# Nanobody recognition of a serine O-acetyltransferase

The target was serine O-acetyltransferase from Segatella copri.

Target sequence: MYKNQFGPGLYIMHYGTIVVNPLCRIGINCNINADVNIGMGGSIIGNDCYISPGVKIVKPVHIGNHVVIGANAVVTKDIPDDCMVVGIPAKIIKRFDHNIQQWVKV

Starting nanobody (both chains numbered sequentially): QVQLQESGGGLVQAGGSLRLSCAVSGITISRYNMYWYRQAPGKQRELVAIILINGTLLYADSAKGRFTISRDNTKNTVYLQMDNLKPEDTAVYYCNAHNNDGDYWGQGTQVTVSS

Modelled complex:
């Protein structure tokens, strides 16, 4: 069922329930923690994402590359590349600035 | 067809309470994630509260401690109890039902909180 949903390099850091809707597609080098639910309607998640414990993705969304989703965040909208999001609903709190190689507050 | 009908909105003074109802027909709410959203003039629609199929309750940070989502599966109805209302809560409130099969929205009910 979930074969071929994930690109290479998936890392599951902790024991716990992880639920991924079979319509979802997740790129390479993603970290998915415990108690994550990537729910109904089929989301697309890019490469090099970090999905913290307890995250709920409750709408079909497009999440870009190099995205960090903070613990217990609830995602209802698309997230661009190079964003860090937290909260309920998830909101962008930092963007990665490639010129200085640092996360910068928005 | 599928209908979500919100009611219970109105004008209320700051510090007051309102209870919104979302009566649903054409689908069984126990098979859907159920949401309340709101939209203030000039702003994007934002999440307020969720009750997931499994009964898990999730609240937006702006609503925590003041709002309570619940459902009555026998009446096929979802509720939003809103306490300690603030002028910032003024918005049109929408009920939403979502699963793999569909995404359904109500027409909304206006809540106006006067200072």
């Amino acid at each position: 069922m979930y074969k071929n949903q994930f690109g290479p390099g998936l890392y599951i850091m902790h024991y716990g329930t992880i639920v991924v809707n079979p319509l979802c597609r997740i790129g390479i080098n993603c970290n998915i923690n415990a108690d994550v639910n990537i729910g109904m309607g089929g989301s697309i998640i890019g490469n090099d994402c970090y999905i913290s414990p307890g995250v709920k993705i409750v709408k079909p969304v497009h999440i870009g590359n190099h995205v960090v989703i903070g613990a217990n965040a609830v995602v209802t909208k698309d997230i661009p590349d190079d964003c860090m999001v937290v909260g309920i609903p998830a909101k962008i709190i930092k963007r990665f600035d490639h010129n200085i190689q640092q996360w910068v507050k928005v | 067809q599928v209908q979500l009908q919100e009611s219970g909105g109105g004008l209320v003074q700051a510090g007051g309470s309102l209870r919104l109802s979302c009566a649903v027909s054409g689908i069984t709410i126990s098979r859907y994630n159920m949401y309340w959203y709101r939209q203030a003039p000039g702003k994007q629609r934002e999440l307020v509260a969720i009750i997931l199929i499994n009964g898990t309750l999730l609240y937006a940070d702006s609503a925590k401690g003041r709002f309570t989502i619940s459902r009555d599966n026998t009446k096929n109805t979802v509720y939003l109890q809103m306490d300690n209302l603030k002028p910032e809560d003024t918005a049109v409130y929408y009920c939403n039902a979502h699963n793999n099969d569909g995404d359904y929205w109500g027409q909304g009910t206006q809540v106006t909180v006067s200072s």

All structures and binding effects were computed, not measured.

1. The first trial made the swaps Y35I and L52I in the starting nanobody, the initial reference. Tyr35 in CDR1 hydrogen-bonded to the backbone of target Val58 and lay against Val58 and Lys59; Leu52 in CDR2 grazed Val58. The pair was predicted to be severely damaging. No reliable pose emerged, perhaps because isoleucine lacked the ring's reach.

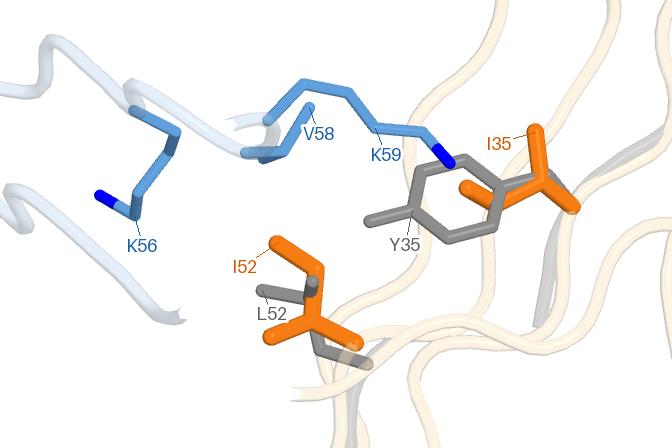
Y35I and L52I overlaid on the reference pose near target Lys56, Val58 and Lys59, with old side chains gray, new ones orange and target residues blue. The close-ups each come from a single predicted structure, whose polar contacts are dashed; the text counts only contacts that most of the models share.

2. L58T replaced a CDR2 leucine that rested on target Lys56 and Val74. Predicted binding was much weaker. The model found no convincing complex, suggesting that the shorter, polar threonine could not cover this hydrophobic patch.

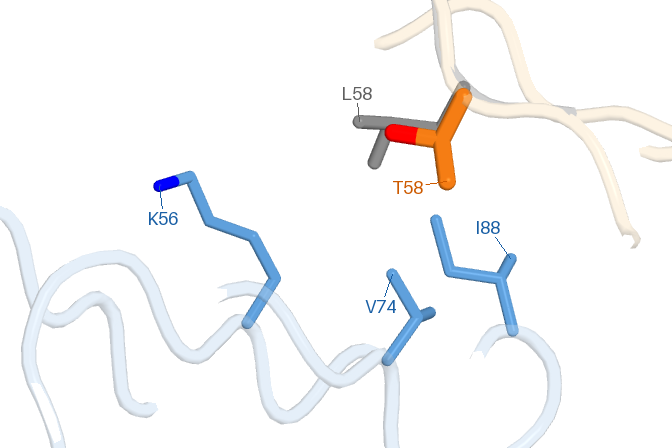
L58T overlaid on the reference pose near target Lys56, Val74 and Ile88.

3. L52G and Y59R changed CDR2 residues that brushed target Val58 and Ile88, respectively. The variant underperformed badly in silico. Its placement was uncertain, and such light original contacts did not explain the loss, although glycine may have loosened the loop.

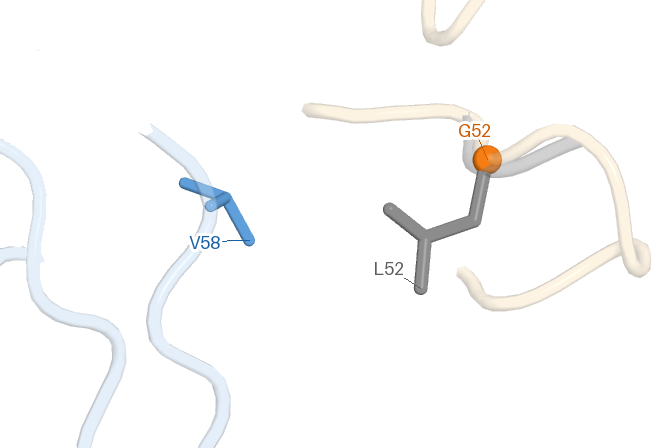
L52G overlaid on the reference pose near target Val58.

4. R31T altered a CDR1 residue without lasting target contact. It came with N100D in CDR3, where Asn100 hydrogen-bonded to target Asn21 and the Gly41 backbone and leaned on Met40. Predicted binding was stronger, and the variant became the reference. Asp100 kept those contacts and Thr31 made none. The added negative charge may have suited this lysine-bearing surface, but neither swap could be credited alone.

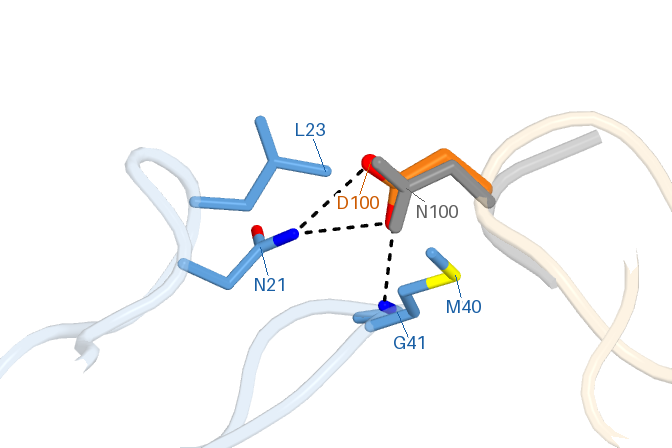
N100D beside target Asn21, Leu23, Met40 and Gly41.

5. N96V removed a CDR3 asparagine that hydrogen-bonded to target Lys59. The swap was predicted to be highly deleterious. No dependable pose remained, plausibly because valine offered no acceptor for the lysine's ammonium group.

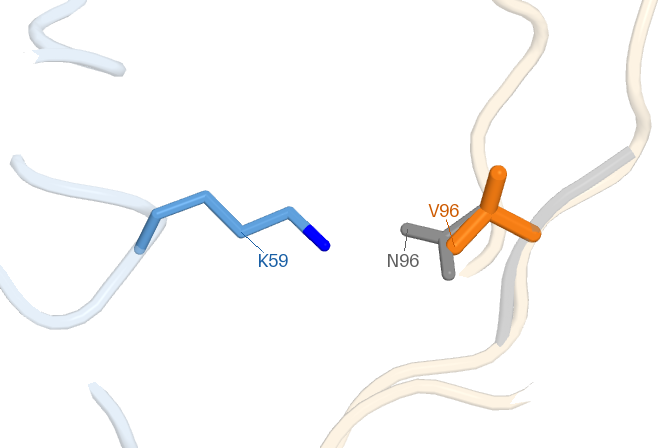
N96V overlaid on the reference pose near target Lys59.

6. H98L replaced a CDR3 histidine that lay against target Met40. It outperformed the reference in silico and was carried forward. Leu98 touched target Met40, Lys59 and Pro60, whose nonpolar parts probably favored a hydrophobic partner. The gain came although binder Asp100 left Met40 and binder Asp103 lost its salt bridge to Lys59.

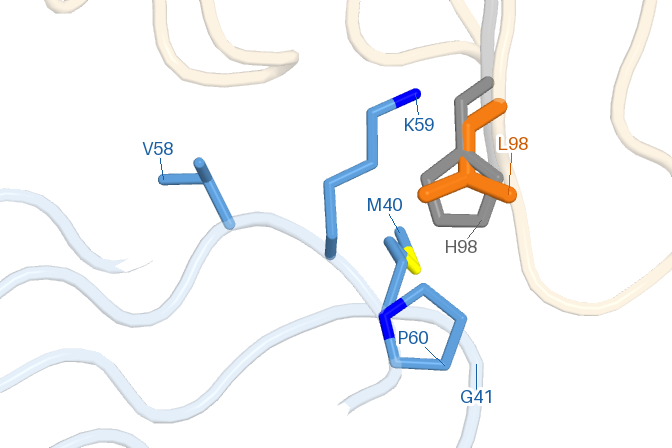
H98L among target Met40, Gly41, Val58, Lys59 and Pro60.

7. L98I changed that new leucine, and D100L replaced the aspartate that bonded to target Asn21 and Gly41 and now touched Leu23. Together they were predicted to be very harmful. The complex could not be placed reliably. Leu100 had no side-chain hydrogen bonds to offer, and isoleucine's early branch may have fitted poorly.

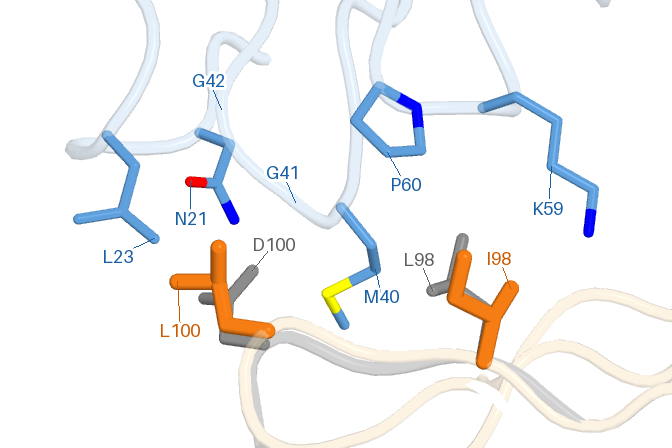
L98I and D100L overlaid on the reference pose near target Asn21, Leu23, Met40, Gly41, Lys59 and Pro60.

8. L52A shortened the leucine skimming target Val58, while D100N restored the original amide beside target Asn21 and Gly41. Predicted binding was far weaker, with no credible pose. Since Asn100 had supported a complex in the starting design, suspicion fell on Ala52, though the lost charge may have contributed.

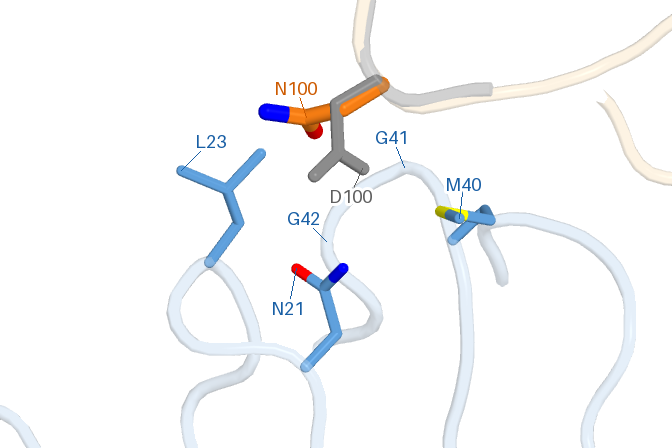
D100N overlaid on the reference pose near target Asn21, Leu23, Met40, Gly41 and Gly42.

9. Y59V replaced the tyrosine grazing target Ile88, and L98F the leucine on target Met40, Lys59 and Pro60. The pair was predicted to be advantageous and became the reference. Val59 still only grazed Ile88, while Phe98 covered Met40, Gly41 and Pro60. Binder Leu52 settled on target Val58, Asp100 moved from target Leu23 to Met40, and Asp103 regained its salt bridge. The broad ring was a plausible cause, though not isolated here.

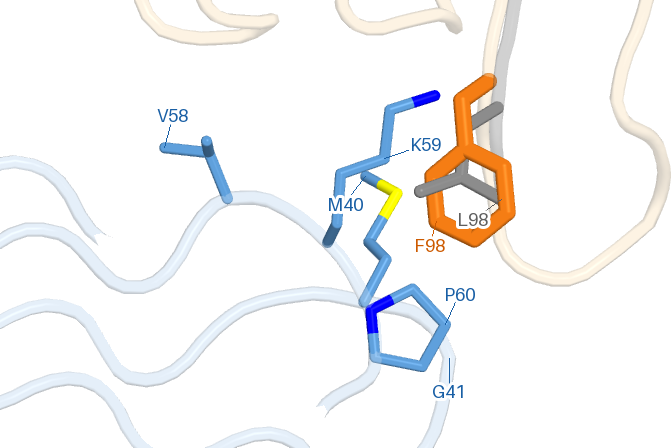
L98F among target Met40, Gly41, Val58, Lys59 and Pro60.

10. Y35Q replaced the tyrosine on target Val58 and Lys59, and V59I enlarged the residue near target Ile88. The variant underperformed in silico. Ile59 stayed peripheral, but Gln35 lost the backbone hydrogen bond and made only glancing contact, while binder Leu52 and Leu58 left target Val58 and Val74, respectively. The missing ring probably loosened the packing.

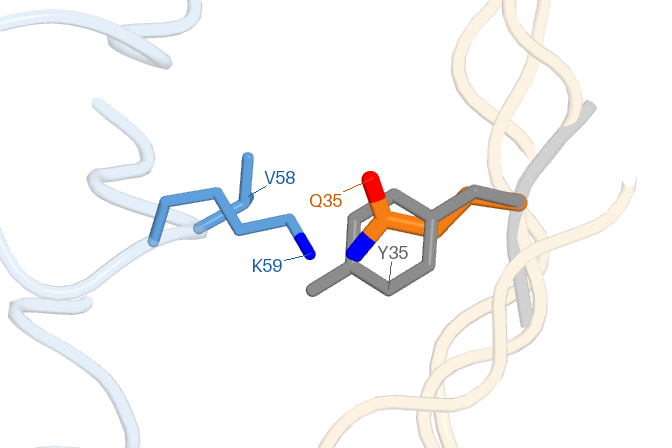
Y35Q beside target Val58 and Lys59.

11. F98L exchanged the ring over target Met40, Gly41 and Pro60 for leucine, and D100F replaced the hydrogen-bond partner of target Asn21 and Gly41. The combination was predicted to be strongly deleterious. No trustworthy pose was found. Leu98 had served earlier, so bulky, nonpolar Phe100 was the likelier cause.

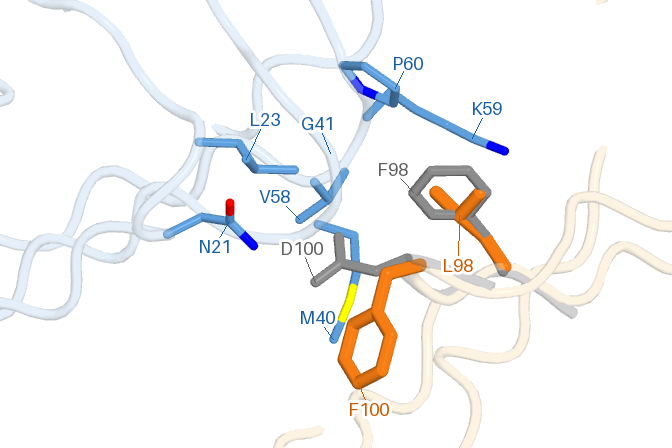
F98L and D100F near target Asn21, Leu23, Met40, Gly41, Lys59 and Pro60.

12. Y35D and N96R changed two binder residues that met target Lys59, the first also bonding to the Val58 backbone. Predicted binding fell sharply. The pose was unresolved; aspartate presumably lacked the ring's packing surface, and arginine would have put positive charge beside the lysine.

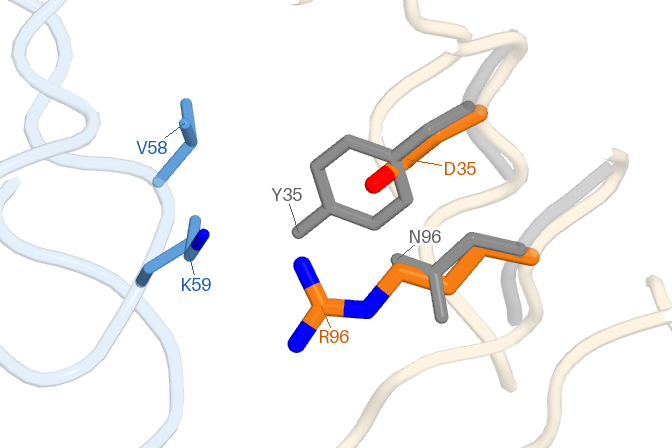
Y35D and N96R near target Val58 and Lys59.

13. Y35F removed the hydroxyl that bonded to the backbone of target Val58, and V59A trimmed the residue near target Ile88. The pair was predicted to be neutral, and the reference stood. Phe35 still lay against target Val58 and Lys59, and Ala59 still brushed Ile88. Although binder Leu52 and Asp103 also lost their contacts, the result suggested that the ring mattered more than its hydroxyl.

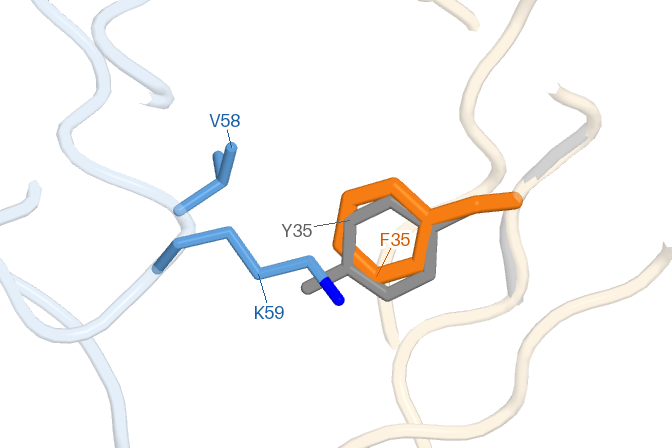
Y35F beside target Val58 and Lys59.

14. V59A, near target Ile88, was paired with N99D, which changed a CDR3 asparagine resting on target Met40. The variant fell far below the reference in silico. Asp99 scarcely reached Met40, and binder Leu47 left target Pro89. Because Ala59 had been tolerated in trial 13, a charge beside the nonpolar methionine was the more probable fault.

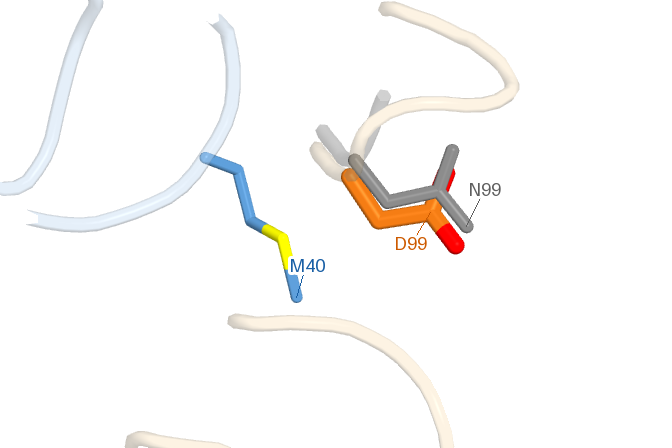
N99D beside target Met40.

15. F98V alone replaced the ring spanning target Met40, Gly41 and Pro60. It was predicted to be highly damaging. Val98 reached only Met40, which binder Asn99 and Asp100 no longer packed against. Hydrophobicity was evidently insufficient without the size to span the patch.

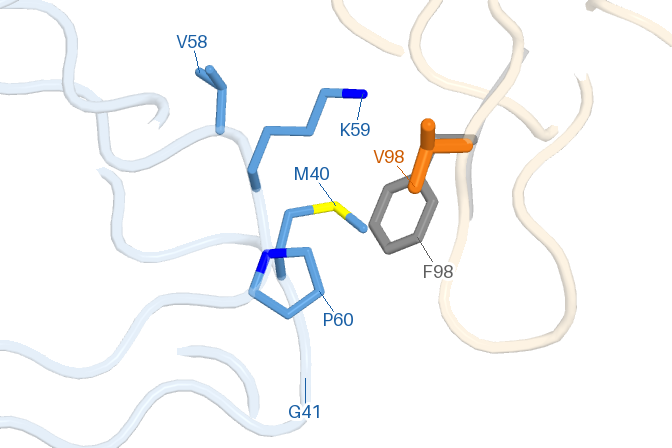
F98V among target Met40, Gly41, Val58, Lys59 and Pro60.

16. Y35I, now on its own, replaced the tyrosine on target Val58 and Lys59. Predicted binding was weaker. Ile35 lost Val58 and merely brushed Lys59, again suggesting a need for an aromatic ring. The milder loss than in trial 1 could have reflected either the retained Leu52 or the newer reference.

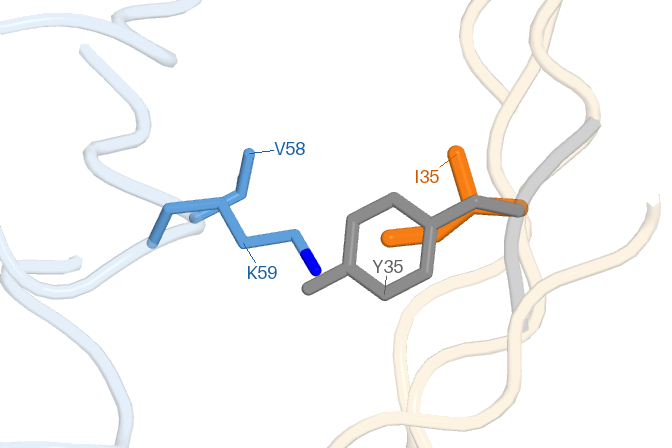
Y35I beside target Val58 and Lys59.

17. L52D replaced the leucine on target Val58, and D103E lengthened the CDR3 acid paired with target Lys59. The pair was predicted to be severely harmful. Glu103 kept the salt bridge, but Asp52 had no stable contact, and binder Tyr37, Leu58 and Asp100 lost contacts with target Lys59, Lys56 and Asn21, respectively. A carboxylate probably suited the valine poorly.

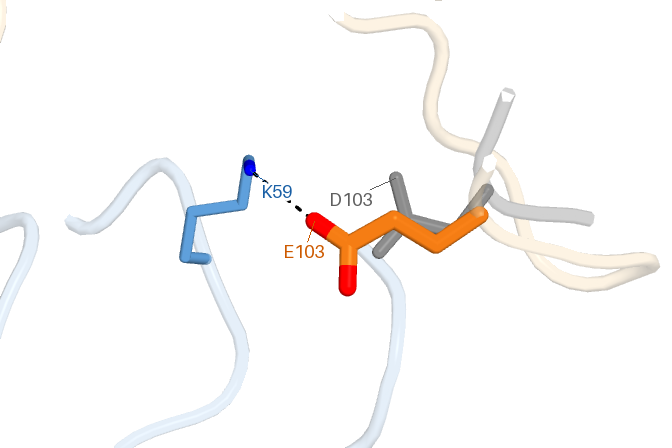
D103E beside target Lys59.

18. N96V removed the asparagine bonded to target Lys59, and F98R replaced the ring on target Met40, Gly41 and Pro60. Predicted binding was much weaker, and no reliable complex formed. N96V had done as much alone in trial 5, so the arginine's effect could not be judged.

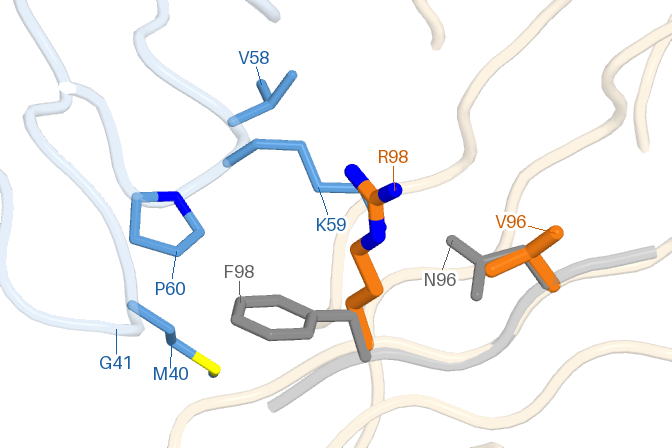
N96V and F98R overlaid on the reference pose near target Met40, Gly41, Val58, Lys59 and Pro60.

19. F98H put the original histidine in place of the ring on target Met40, Gly41 and Pro60. The swap was predicted to be deleterious. His98 touched Met40, Lys59 and Pro60 but missed Gly41, and binder Leu52 left target Val58. The smaller, more polar ring probably matched the patch less well.

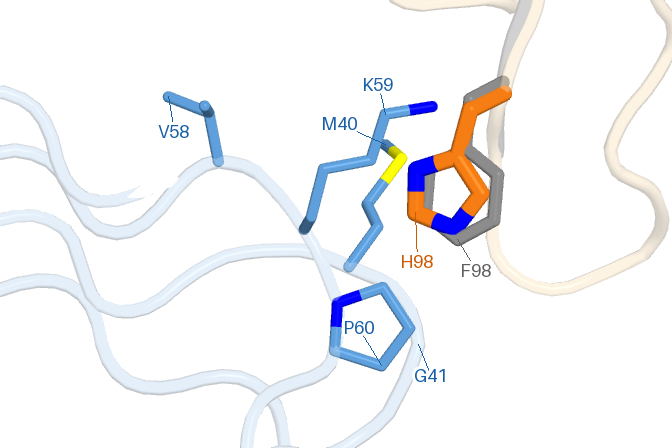
F98H among target Met40, Gly41, Val58, Lys59 and Pro60.

The best design was that of trial 9, carrying R31T, Y59V, H98F and N100D. It far outperformed the start in silico, and its interface was modelled with moderate confidence.

Final sequence: QVQLQESGGGLVQAGGSLRLSCAVSGITISTYNMYWYRQAPGKQRELVAIILINGTLLVADSAKGRFTISRDNTKNTVYLQMDNLKPEDTAVYYCNAFNDDGDYWGQGTQVTVSS

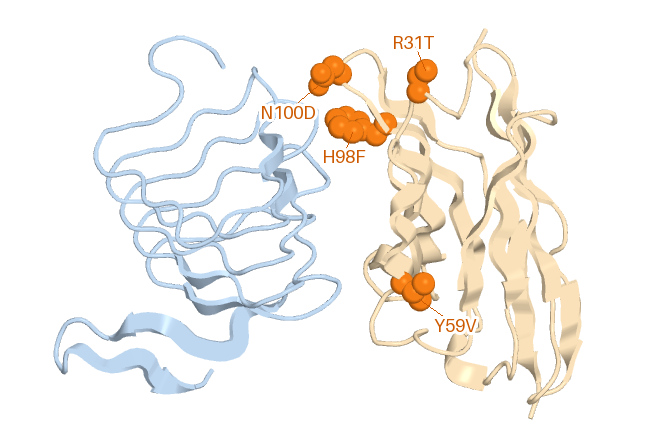
The final complex, with the target pale blue, the binder pale orange and side chains that differ from the start as orange spheres.

The predictions favored hydrophobic cover flanked by polar partners. Binder position 98 did best with a large nonpolar side chain, phenylalanine, over target Met40, Gly41 and Pro60. Position 35 favored an aromatic ring against target Val58 and Lys59, with the hydroxyl apparently optional. Leucine was favored at binder position 58, on target Lys56 and Val74, and probably at 52, on target Val58, although position 52 was never varied alone.

Among polar contacts, the predictions favored binder Asn96 and an acid at 103 around target Lys59, neutral Asn99 on target Met40, and a small hydrogen-bonding residue at 100, such as aspartate, facing target Asn21 and Gly41. Binder position 59 appeared more forgiving. The changes to avoid were valine at 96 or 98, threonine at 58, loss of the ring at 35 and, on the evidence of paired swaps only, hydrophobic bulk at 100 or a charge at 52 or 99.